Designing a minibinder against chalcone synthase

Chalcone synthase is the plant enzyme that makes the precursor of flavonoids. The target here was a sequence from the Rhynchospora pubera enzyme, possibly a single domain, and the binder had 92 residues.

Target: MYLKPSVPIHIKNNIRKSLSKAFTPLGITDWNSLFWIVHPGGKKILDELLNELKLDKEKLLATRRVLAEYGNIGSGSVIFVMDEMRKRSKGKATTGEGAQFGVLLGFGPGLTIETTVLRAIAIPN

Starting binder: MEIEFVDFDDDSEPIFALEVISVSEDDDEPKSPLVAMFDGNNTLRVKKKDTSDSAKKKFKRFKKMIKEILKKKKDVEATIDDDKLTIKFEDN

Here is the predicted structure of the unmutated complex.
């Protein structure tokens, strides 16, 4: 699935509202405390997320690896971002690259942003 | 997103697991028509959430997308049926 050019602008205008709504019940306001699984919709979309949320670059490395390897092939690519994160979490305290909580961002038809709040699981040694 | 992720059963040994706490579904957009479920053997199962035409159409499109990914990604196996899709990821 190819995301329309207006998606980065929609993300810029709406992402903080969507995140605040999802994470207010947990009292989380530091987006860099989270692990990040993002639909790899394109370089510009990911750059916009980084800039708008002031995310550290490492938060999107799993997503960018999948984008580089496979491109934007629709919502199914999120599954492979999760697999990349699993590999990057090896040797870390949690399945979320060491973070306790994270977010899964999906982008669908009609400029939909879907926000899923996730809890990572401790990785036994 | 078109896929809702759900947790393993309590008896599972999750290696890949991420626990779903909440999904923001308050928008007017369509609900997620597919469900993904992890198990403890690096396996993801995806199925239709219900028998609706929307779920059938989205699942058909999802299967096509996975087939395209698998042409390039050789470290996974997939079993694709009318009613479910199973993806087994390479062990570490």
């Amino acid at each position: 699935m190819y995301l329309k050019p207006s998606v980065p602008i929609h993300i810029k205008n709406n992402i903080r509202k969507s995140l605040s709504k999802a994470f207010t019940p947990l009292g989380i306001t530091d987006w860099n405390s989270l692990f990040w699984i993002v639909h790899p919709g394109g370089k510009k979309i990911l750059d916009e997320l980084l800039n708008e949320l002031k995310l550290d670059k490492e938060k999107l490395l799993a997503t960018r690896r999948v984008l580089a390897e496979y491109g934007n092939i629709g919502s199914g690519s999120v599954i492979f971002v999760m697999d990349e994160m699993r590999k990057r979490s090896k040797g870390k305290a949690t399945t979320g690259e060491g973070a306790q909580f994270g977010v899964l961002l999906g982008f669908g038809p009609g400029l939909t942003i879907e926000t899923t709040v996730l809890r990572a699981i401790a990785i036994p040694n | 997103m078109e896929i809702e992720f759900v947790d393993f059963d309590d008896d599972s040994e999750p290696i890949f697991a991420l626990e779903v706490i909440s999904v923001s579904e308050d928008d007017d957009e369509p609900k997620s028509p597919l469900v993904a479920m992890f198990d403890g053997n690096n396996t993801l199962r995806v199925k239709k959430k219900d028998t609706s035409d929307s779920a059938k159409k989205k699942f058909k499109r999802f299967k096509k997308m996975i087939k395209e990914i698998l042409k390039k990604k050789k470290d996974v196996e997939a079993t694709i049926d009318d009613d479910k899709l199973t993806i087994k990821f390479e062990d570490n």

The site combined a target helix carrying V78, I79, F80 and M82 with a nearby strand running from E114 to A120. All structures and outcomes below are model predictions, and none was tested experimentally.

Trial 1. M1L and V20S altered a loop residue that touched target V78, L104 and E114 and a strand residue that grazed target T116 to L118. With both, the binder likely ranked alongside the starting design, which remained the current lead. Leucine kept only the backbone hydrogen bond to E114, and serine stayed peripheral, so the lost packing seemed dispensable.

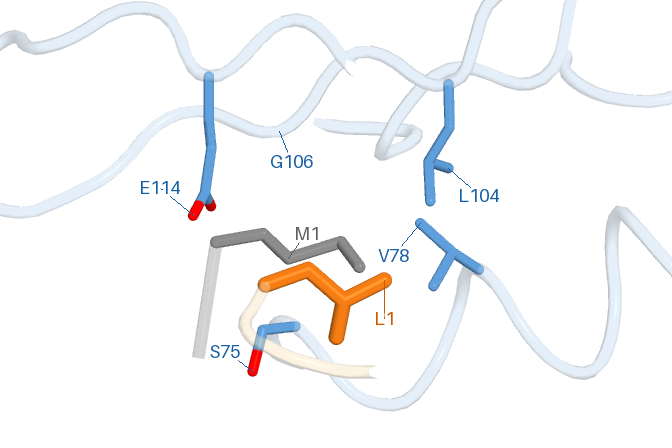
M1L near target V78, L104 and E114, with the old side chain gray, the new one orange and target residues blue. Dashes in these pictures mark polar contacts in a single prediction; a bond that most other predictions lack is treated as absent in the text.

Trial 2. A36I replaced a strand alanine with no steady contact, and M65F a helix methionine that brushed target I73 and S75. The predicted effect was strongly favorable, and this became the current lead. The pose shifted, with I36 against target M82, F65 across target S75, G76, V78 and I79, and binder R61 forming a salt bridge to target E114. The bulkier side chains probably covered the hydrophobic helix better.

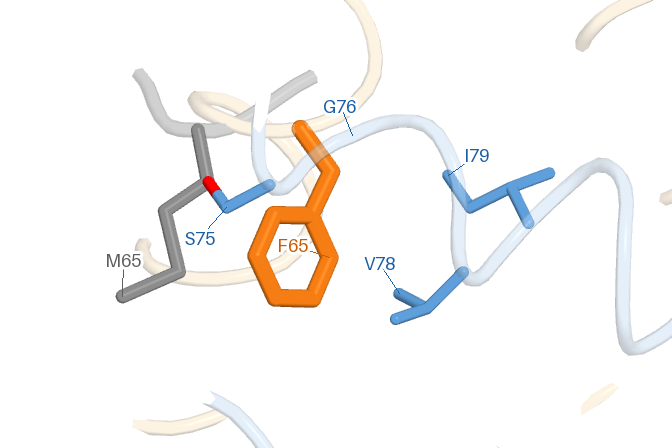
M65F with target S75, G76, V78 and I79, the old binder overlaid on the new pose.

Trial 3. F16H and E19L changed the binder's first strand, where F16 touched target F35, I37, M82, M85 and T95, and E19 formed a salt bridge with target R119. Modelling suggested much poorer binding. In a shifted pose, histidine sat by target R86 and T95, while leucine kept a backbone pairing but no salt bridge. Losing either hydrophobic burial or charge pairing could explain the drop.

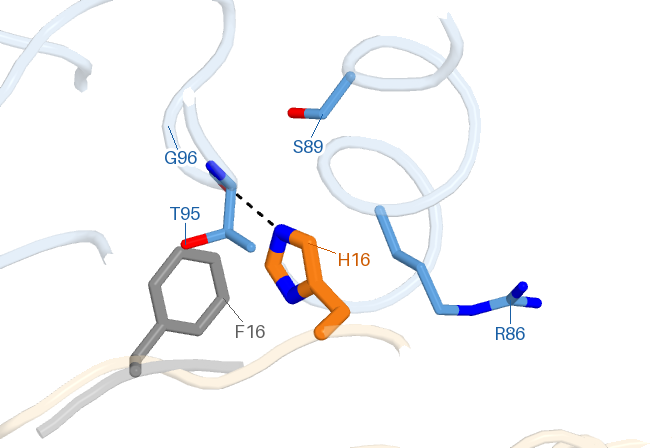
F16H with target R86 and T95, the old binder overlaid on the new pose.

Trial 4. L18I and I21L exchanged isomers along that strand, where L18 touched target T116 and L118, and I21 touched target P25, L26 and V117. With these substitutions, the binder likely ranked above the current lead, and it took over. I18 reached target F35, M85, T95, L118 and A120, while L21 met target F101 and V117 to R119, pairing backbones with V117. Different branching may have seated the strand more snugly.

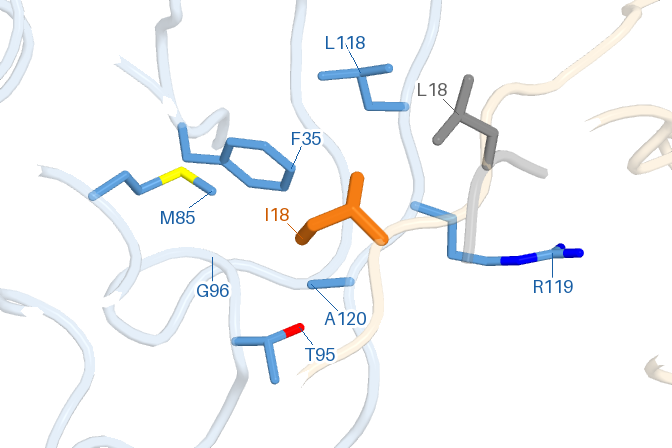
L18I among target F35, M85, L118 and A120, the old binder overlaid on the new pose.

Trial 5. E19T removed the binder's salt bridge partner for target R119, and I69V shortened a helix residue resting on target G76, I79 and F80. The computed effect was strongly unfavorable. Valine still reached G76 and F80, but the pose moved, threonine made only glancing contact, and binder I18 and L21 lost some packing. The strand had apparently loosened.

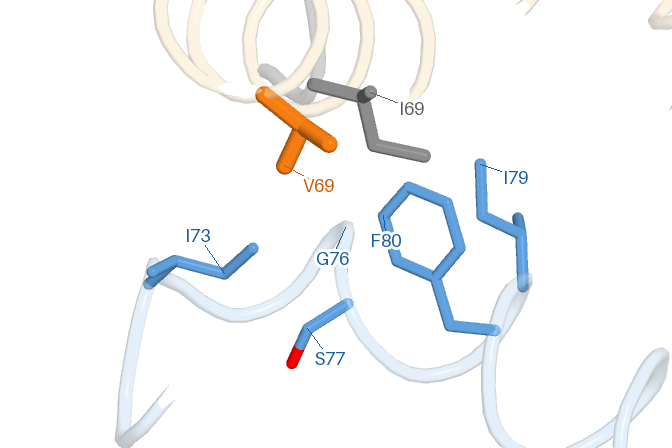
I69V beside target I73, G76 and F80.

Trial 6. R61P and F65H changed the binder helix, where R61 bonded to target E114 and T116, and F65 covered target S75, G76, V78 and I79. Predictions pointed to poorer binding. Proline made no steady contact, while histidine kept the ring's neighbors and hydrogen-bonded to S75. The lost salt bridge, a proline-strained helix or the more polar ring could each be responsible.

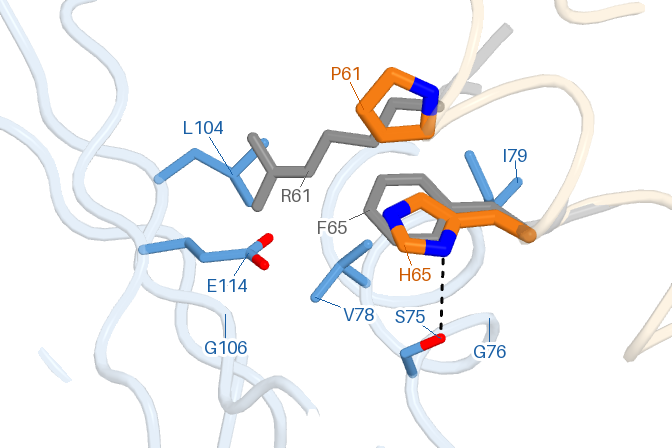
F65H and R61P with target S75, V78, I79 and E114.

Trial 7. F65Q replaced the same ring, and E68I a binder glutamate that hydrogen-bonded to target S75 and the backbone of S75 and G76. With this pair, the binder likely ranked below the current lead. Glutamine bonded to S75 but gave up the packing, and isoleucine found no steady partner. Each position had arguably received the chemistry that suited the other.

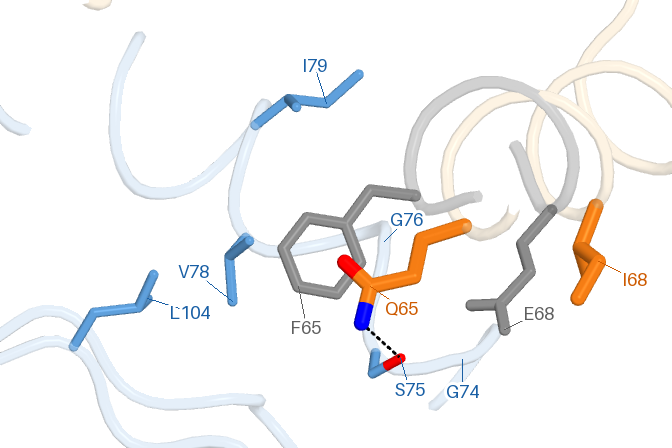
F65Q and E68I near target S75, G76, V78 and I79.

Trial 8. F62E and I69M altered binder helix residues lying on target I79 and M82, and on target G76, I79 and F80, respectively. The predicted effect was severely unfavorable. No reliable binding pose emerged, leaving no new contacts to inspect, though a charge against this hydrophobic surface would plausibly be costly.

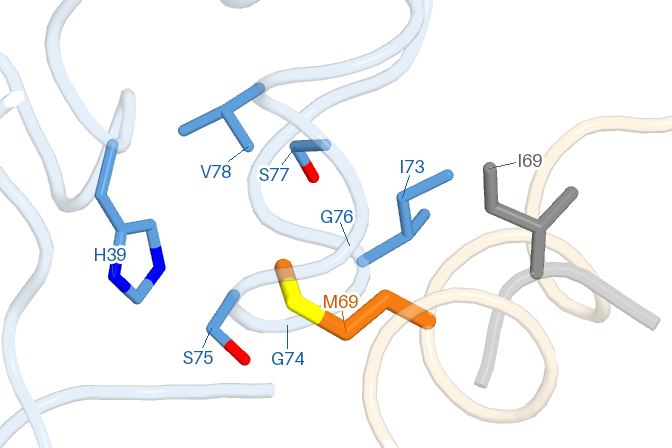
I69M near target I73 to V78, the variant overlaid on the earlier design's pose.

Trial 9. F62M replaced the binder ring on target I79 and M82, and E68N the glutamate bonded to target S75 and G76. Modelling suggested far poorer binding, and the binder could not be placed with confidence. Methionine is hydrophobic but lacks the ring's shape, and asparagine is shorter and uncharged; either might have mattered.

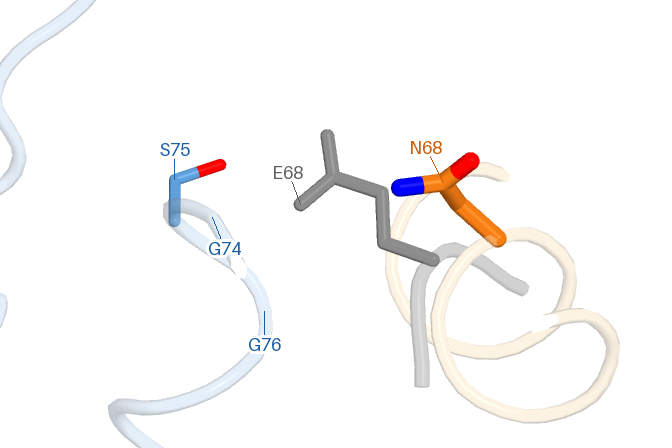
E68N near target G74, S75 and G76.

Trial 10. E68A trimmed the same glutamate, and N92S changed the binder's last residue, which only grazed target K87. With these substitutions, the binder likely ranked below the current lead. Alanine merely brushed target G76, and serine remained marginal. The lost hydrogen bonds were the likelier cause, since a carboxylate suits the exposed backbone amides at the start of a helix.

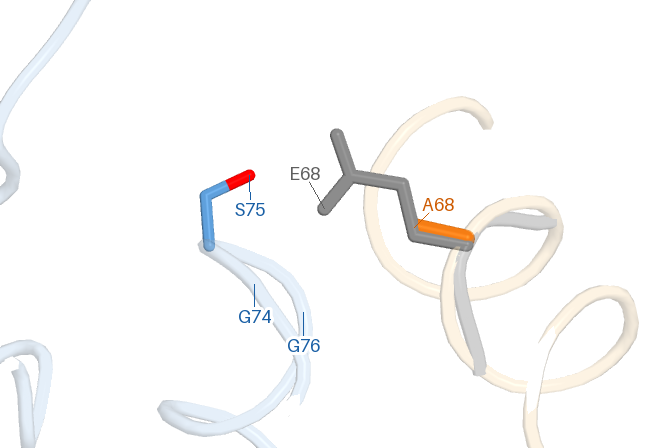
E68A beside target G74, S75 and G76.

Trial 11. E68D shortened that glutamate while keeping its charge, and E90Q changed a binder loop residue with no steady contact. The computed effect was unfavorable. Aspartate bonded to target S75 but missed the backbone, and glutamine stayed unengaged. Position 68 appeared to need reach as well as charge.

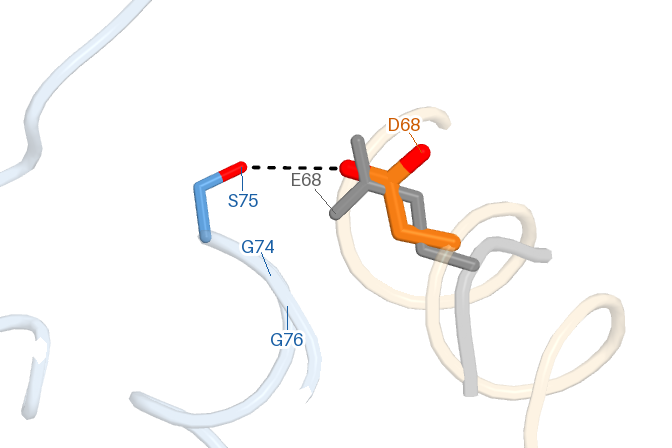
E68D beside target G74, S75 and G76.

Trial 12. V20I enlarged a binder strand residue on target L118, and I87H replaced one that barely reached target I79. Predictions indicated much poorer binding. The pose shifted, I20 moved to target T116, and binder I18 lost target M85. Histidine remained at the fringe, and the contacts did not clearly explain so large a drop.

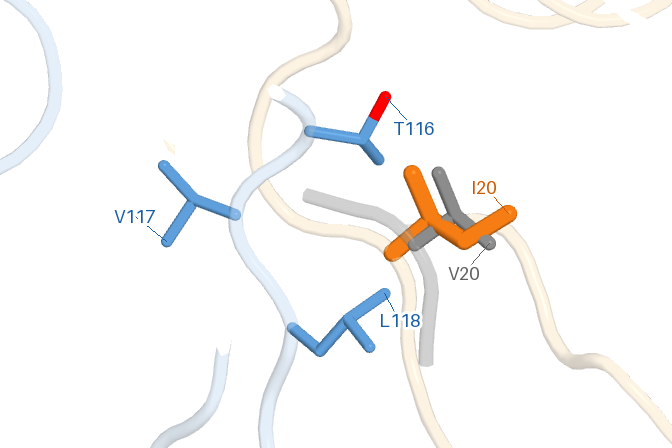
V20I against target T116, V117 and L118.

Trial 13. V23M changed a binder loop residue touching target P25, L26 and V117, and I87F the residue skimming target I79. With both, the binder likely ranked alongside the current lead, which stayed in place. Methionine lost V117, while phenylalanine gained packing on target I79 and F80. The changes may have offset each other, or both mattered little.

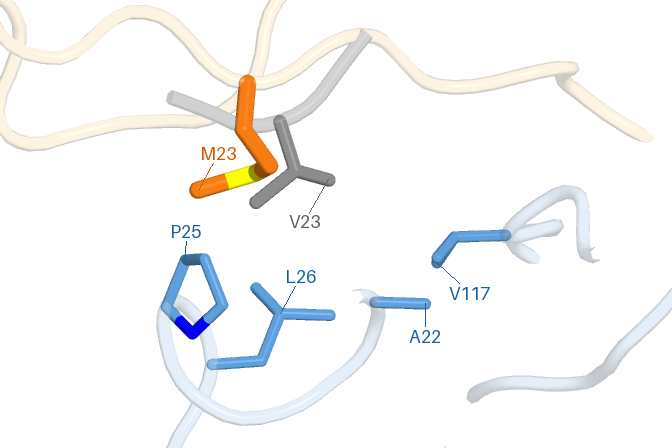
V23M near target P25, L26 and V117.

Trial 14. F65H and F89N replaced the binder ring over target S75, G76, V78 and I79 and a strand ring on target I79, F80 and D83. The predicted effect was strongly unfavorable, with no trustworthy pose. Histidine at 65 had allowed a pose in trial 6, so F89N, or the combination, probably removed too much hydrophobic cover.

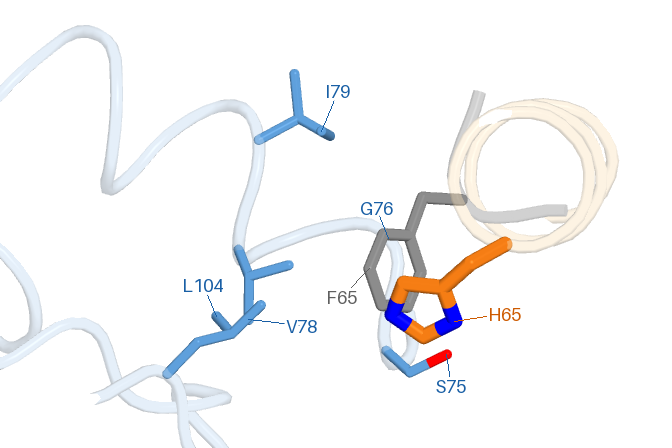
F65H near target S75, V78 and I79, the variant overlaid on the earlier design's pose.

Trial 15. I18L restored leucine to the binder position nestled among target F35, M85, T95, L118 and A120, while V23D altered the contact with target P25, L26 and V117. Modelling suggested far poorer binding and gave no dependable pose. Earlier leads had carried L18, making aspartate on a nonpolar patch the stronger suspect.

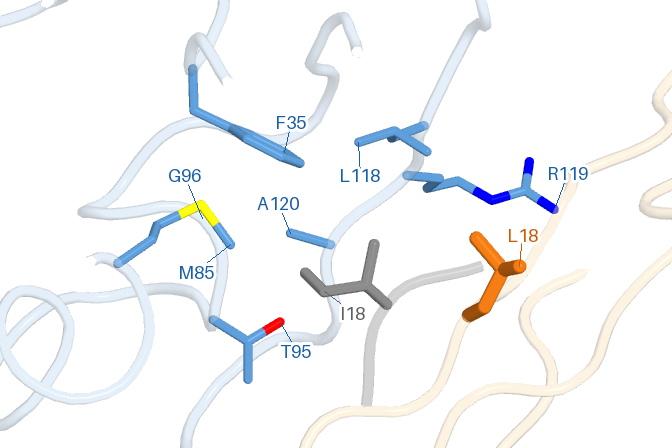
I18L among target F35, M85 and L118, the variant overlaid on the earlier design's pose.

Trial 16. F62Y and F89Q changed binder rings that both touched target I79, with F62 also on M82 and F89 on F80 and D83. With this pair, the binder likely ranked far below the current lead, and its placement was unresolved. Both substitutions brought polar groups to a hydrophobic face, perhaps without partners to satisfy them.

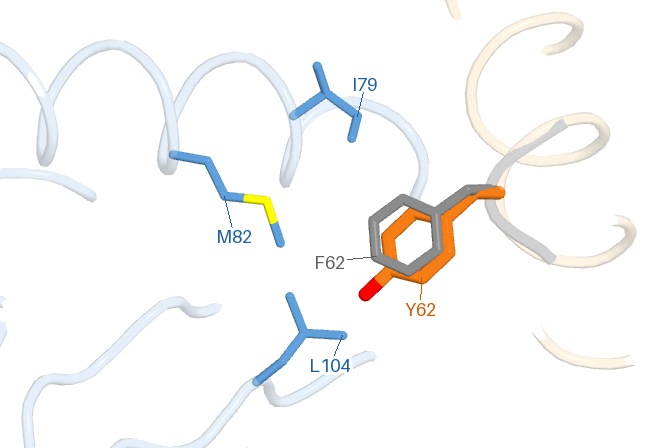
F62Y near target I79, M82 and L104.

Trial 17. A17S changed a binder strand residue whose backbone bonded to target T95, and F65L the ring spanning target S75, G76, V78 and I79. The computed effect was unfavorable. Serine preserved the backbone bond, but leucine no longer reached V78, hinting that breadth mattered at 65 as well as hydrophobicity.

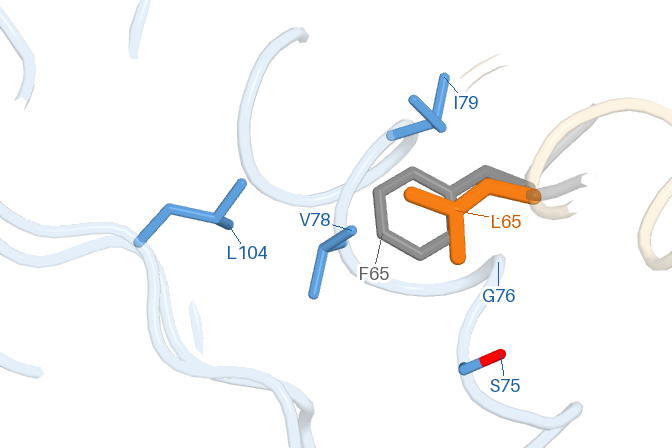
F65L with target S75, G76, V78 and I79.

Trial 18. E19G removed the binder side chain lying on target R119 and I121, and I36V shortened the one touching target M82. Predictions suggested much poorer binding, without a credible pose. Glycine cannot form the salt bridge and tends to destabilize strands, though reduced packing from valine may also have contributed.

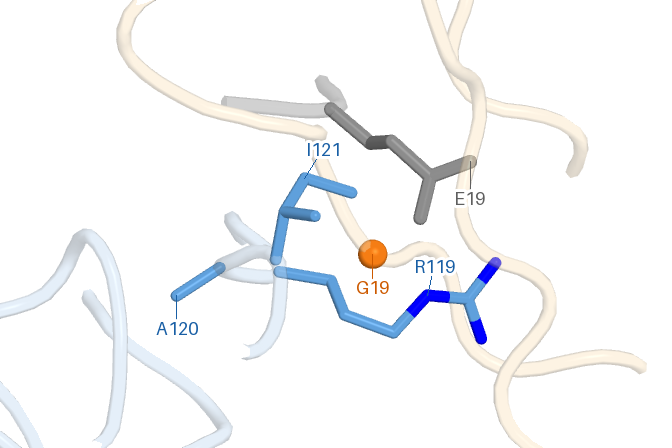
E19G near target R119, A120 and I121, the variant overlaid on the earlier design's pose.

Trial 19. I18T changed the binder residue in the pocket around target F35, M85 and L118, and K73S a loop lysine resting on target F80. With these substitutions, the binder likely ranked far below the current lead. Threonine traded its packing for a hydrogen bond to the backbone of target R119, and serine scarcely reached F80. Polar bonding apparently could not replace the lost packing.

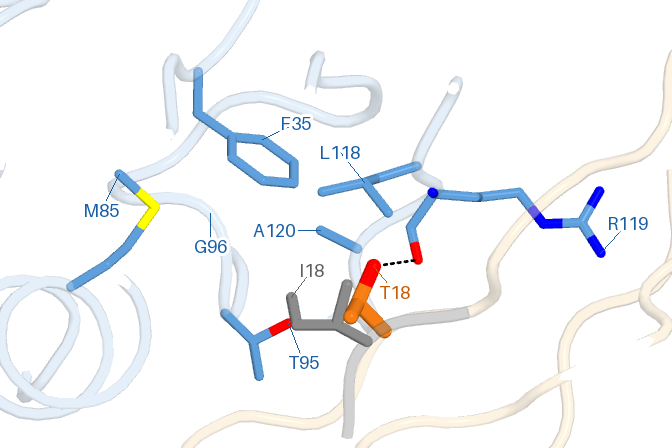
I18T with target F35, M85, L118 and R119.

The best design was the one from trial 4, carrying L18I, I21L, A36I and M65F. It had a confidently modelled interface and was predicted to bind far better than the starting design.

Final binder: MEIEFVDFDDDSEPIFAIEVLSVSEDDDEPKSPLVIMFDGNNTLRVKKKDTSDSAKKKFKRFKKFIKEILKKKKDVEATIDDDKLTIKFEDN

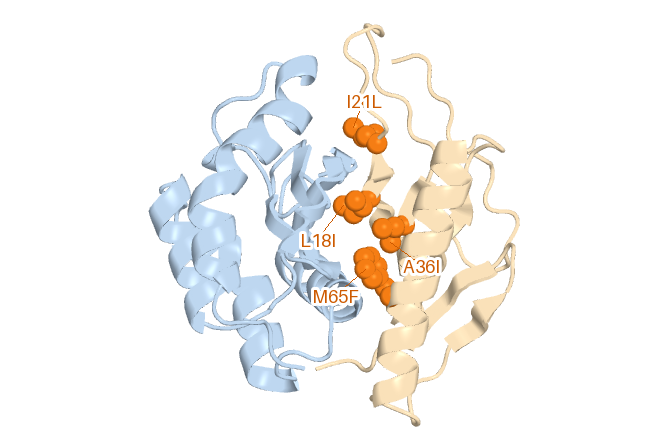
The final complex, with the target pale blue, the binder pale orange and side chains that differ from the start as orange spheres.

Because substitutions came in pairs, individual preferences remain inferences. The predictions favor broad hydrophobic cover of target V78, I79, F80 and M82, supplied by binder phenylalanines at 62, 65 and 89 and isoleucines at 36 and 69. They also favor a binder strand paired with target V117 and R119, with isoleucine at 18 in the pocket by target F35 and M85, leucine at 21 by target F101, and phenylalanine at 16. Binder position 23 appears to suit a nonpolar side chain against target P25 and L26.

Around that core, the predictions favor specific charged partners: binder E19 for target R119, binder R61 for target E114, and the full length of binder E68 for the backbone of target S75 and G76. They argue against shortening or neutralizing those side chains, shrinking the rings, or putting polar groups on the hydrophobic patches, even where a new hydrogen bond forms.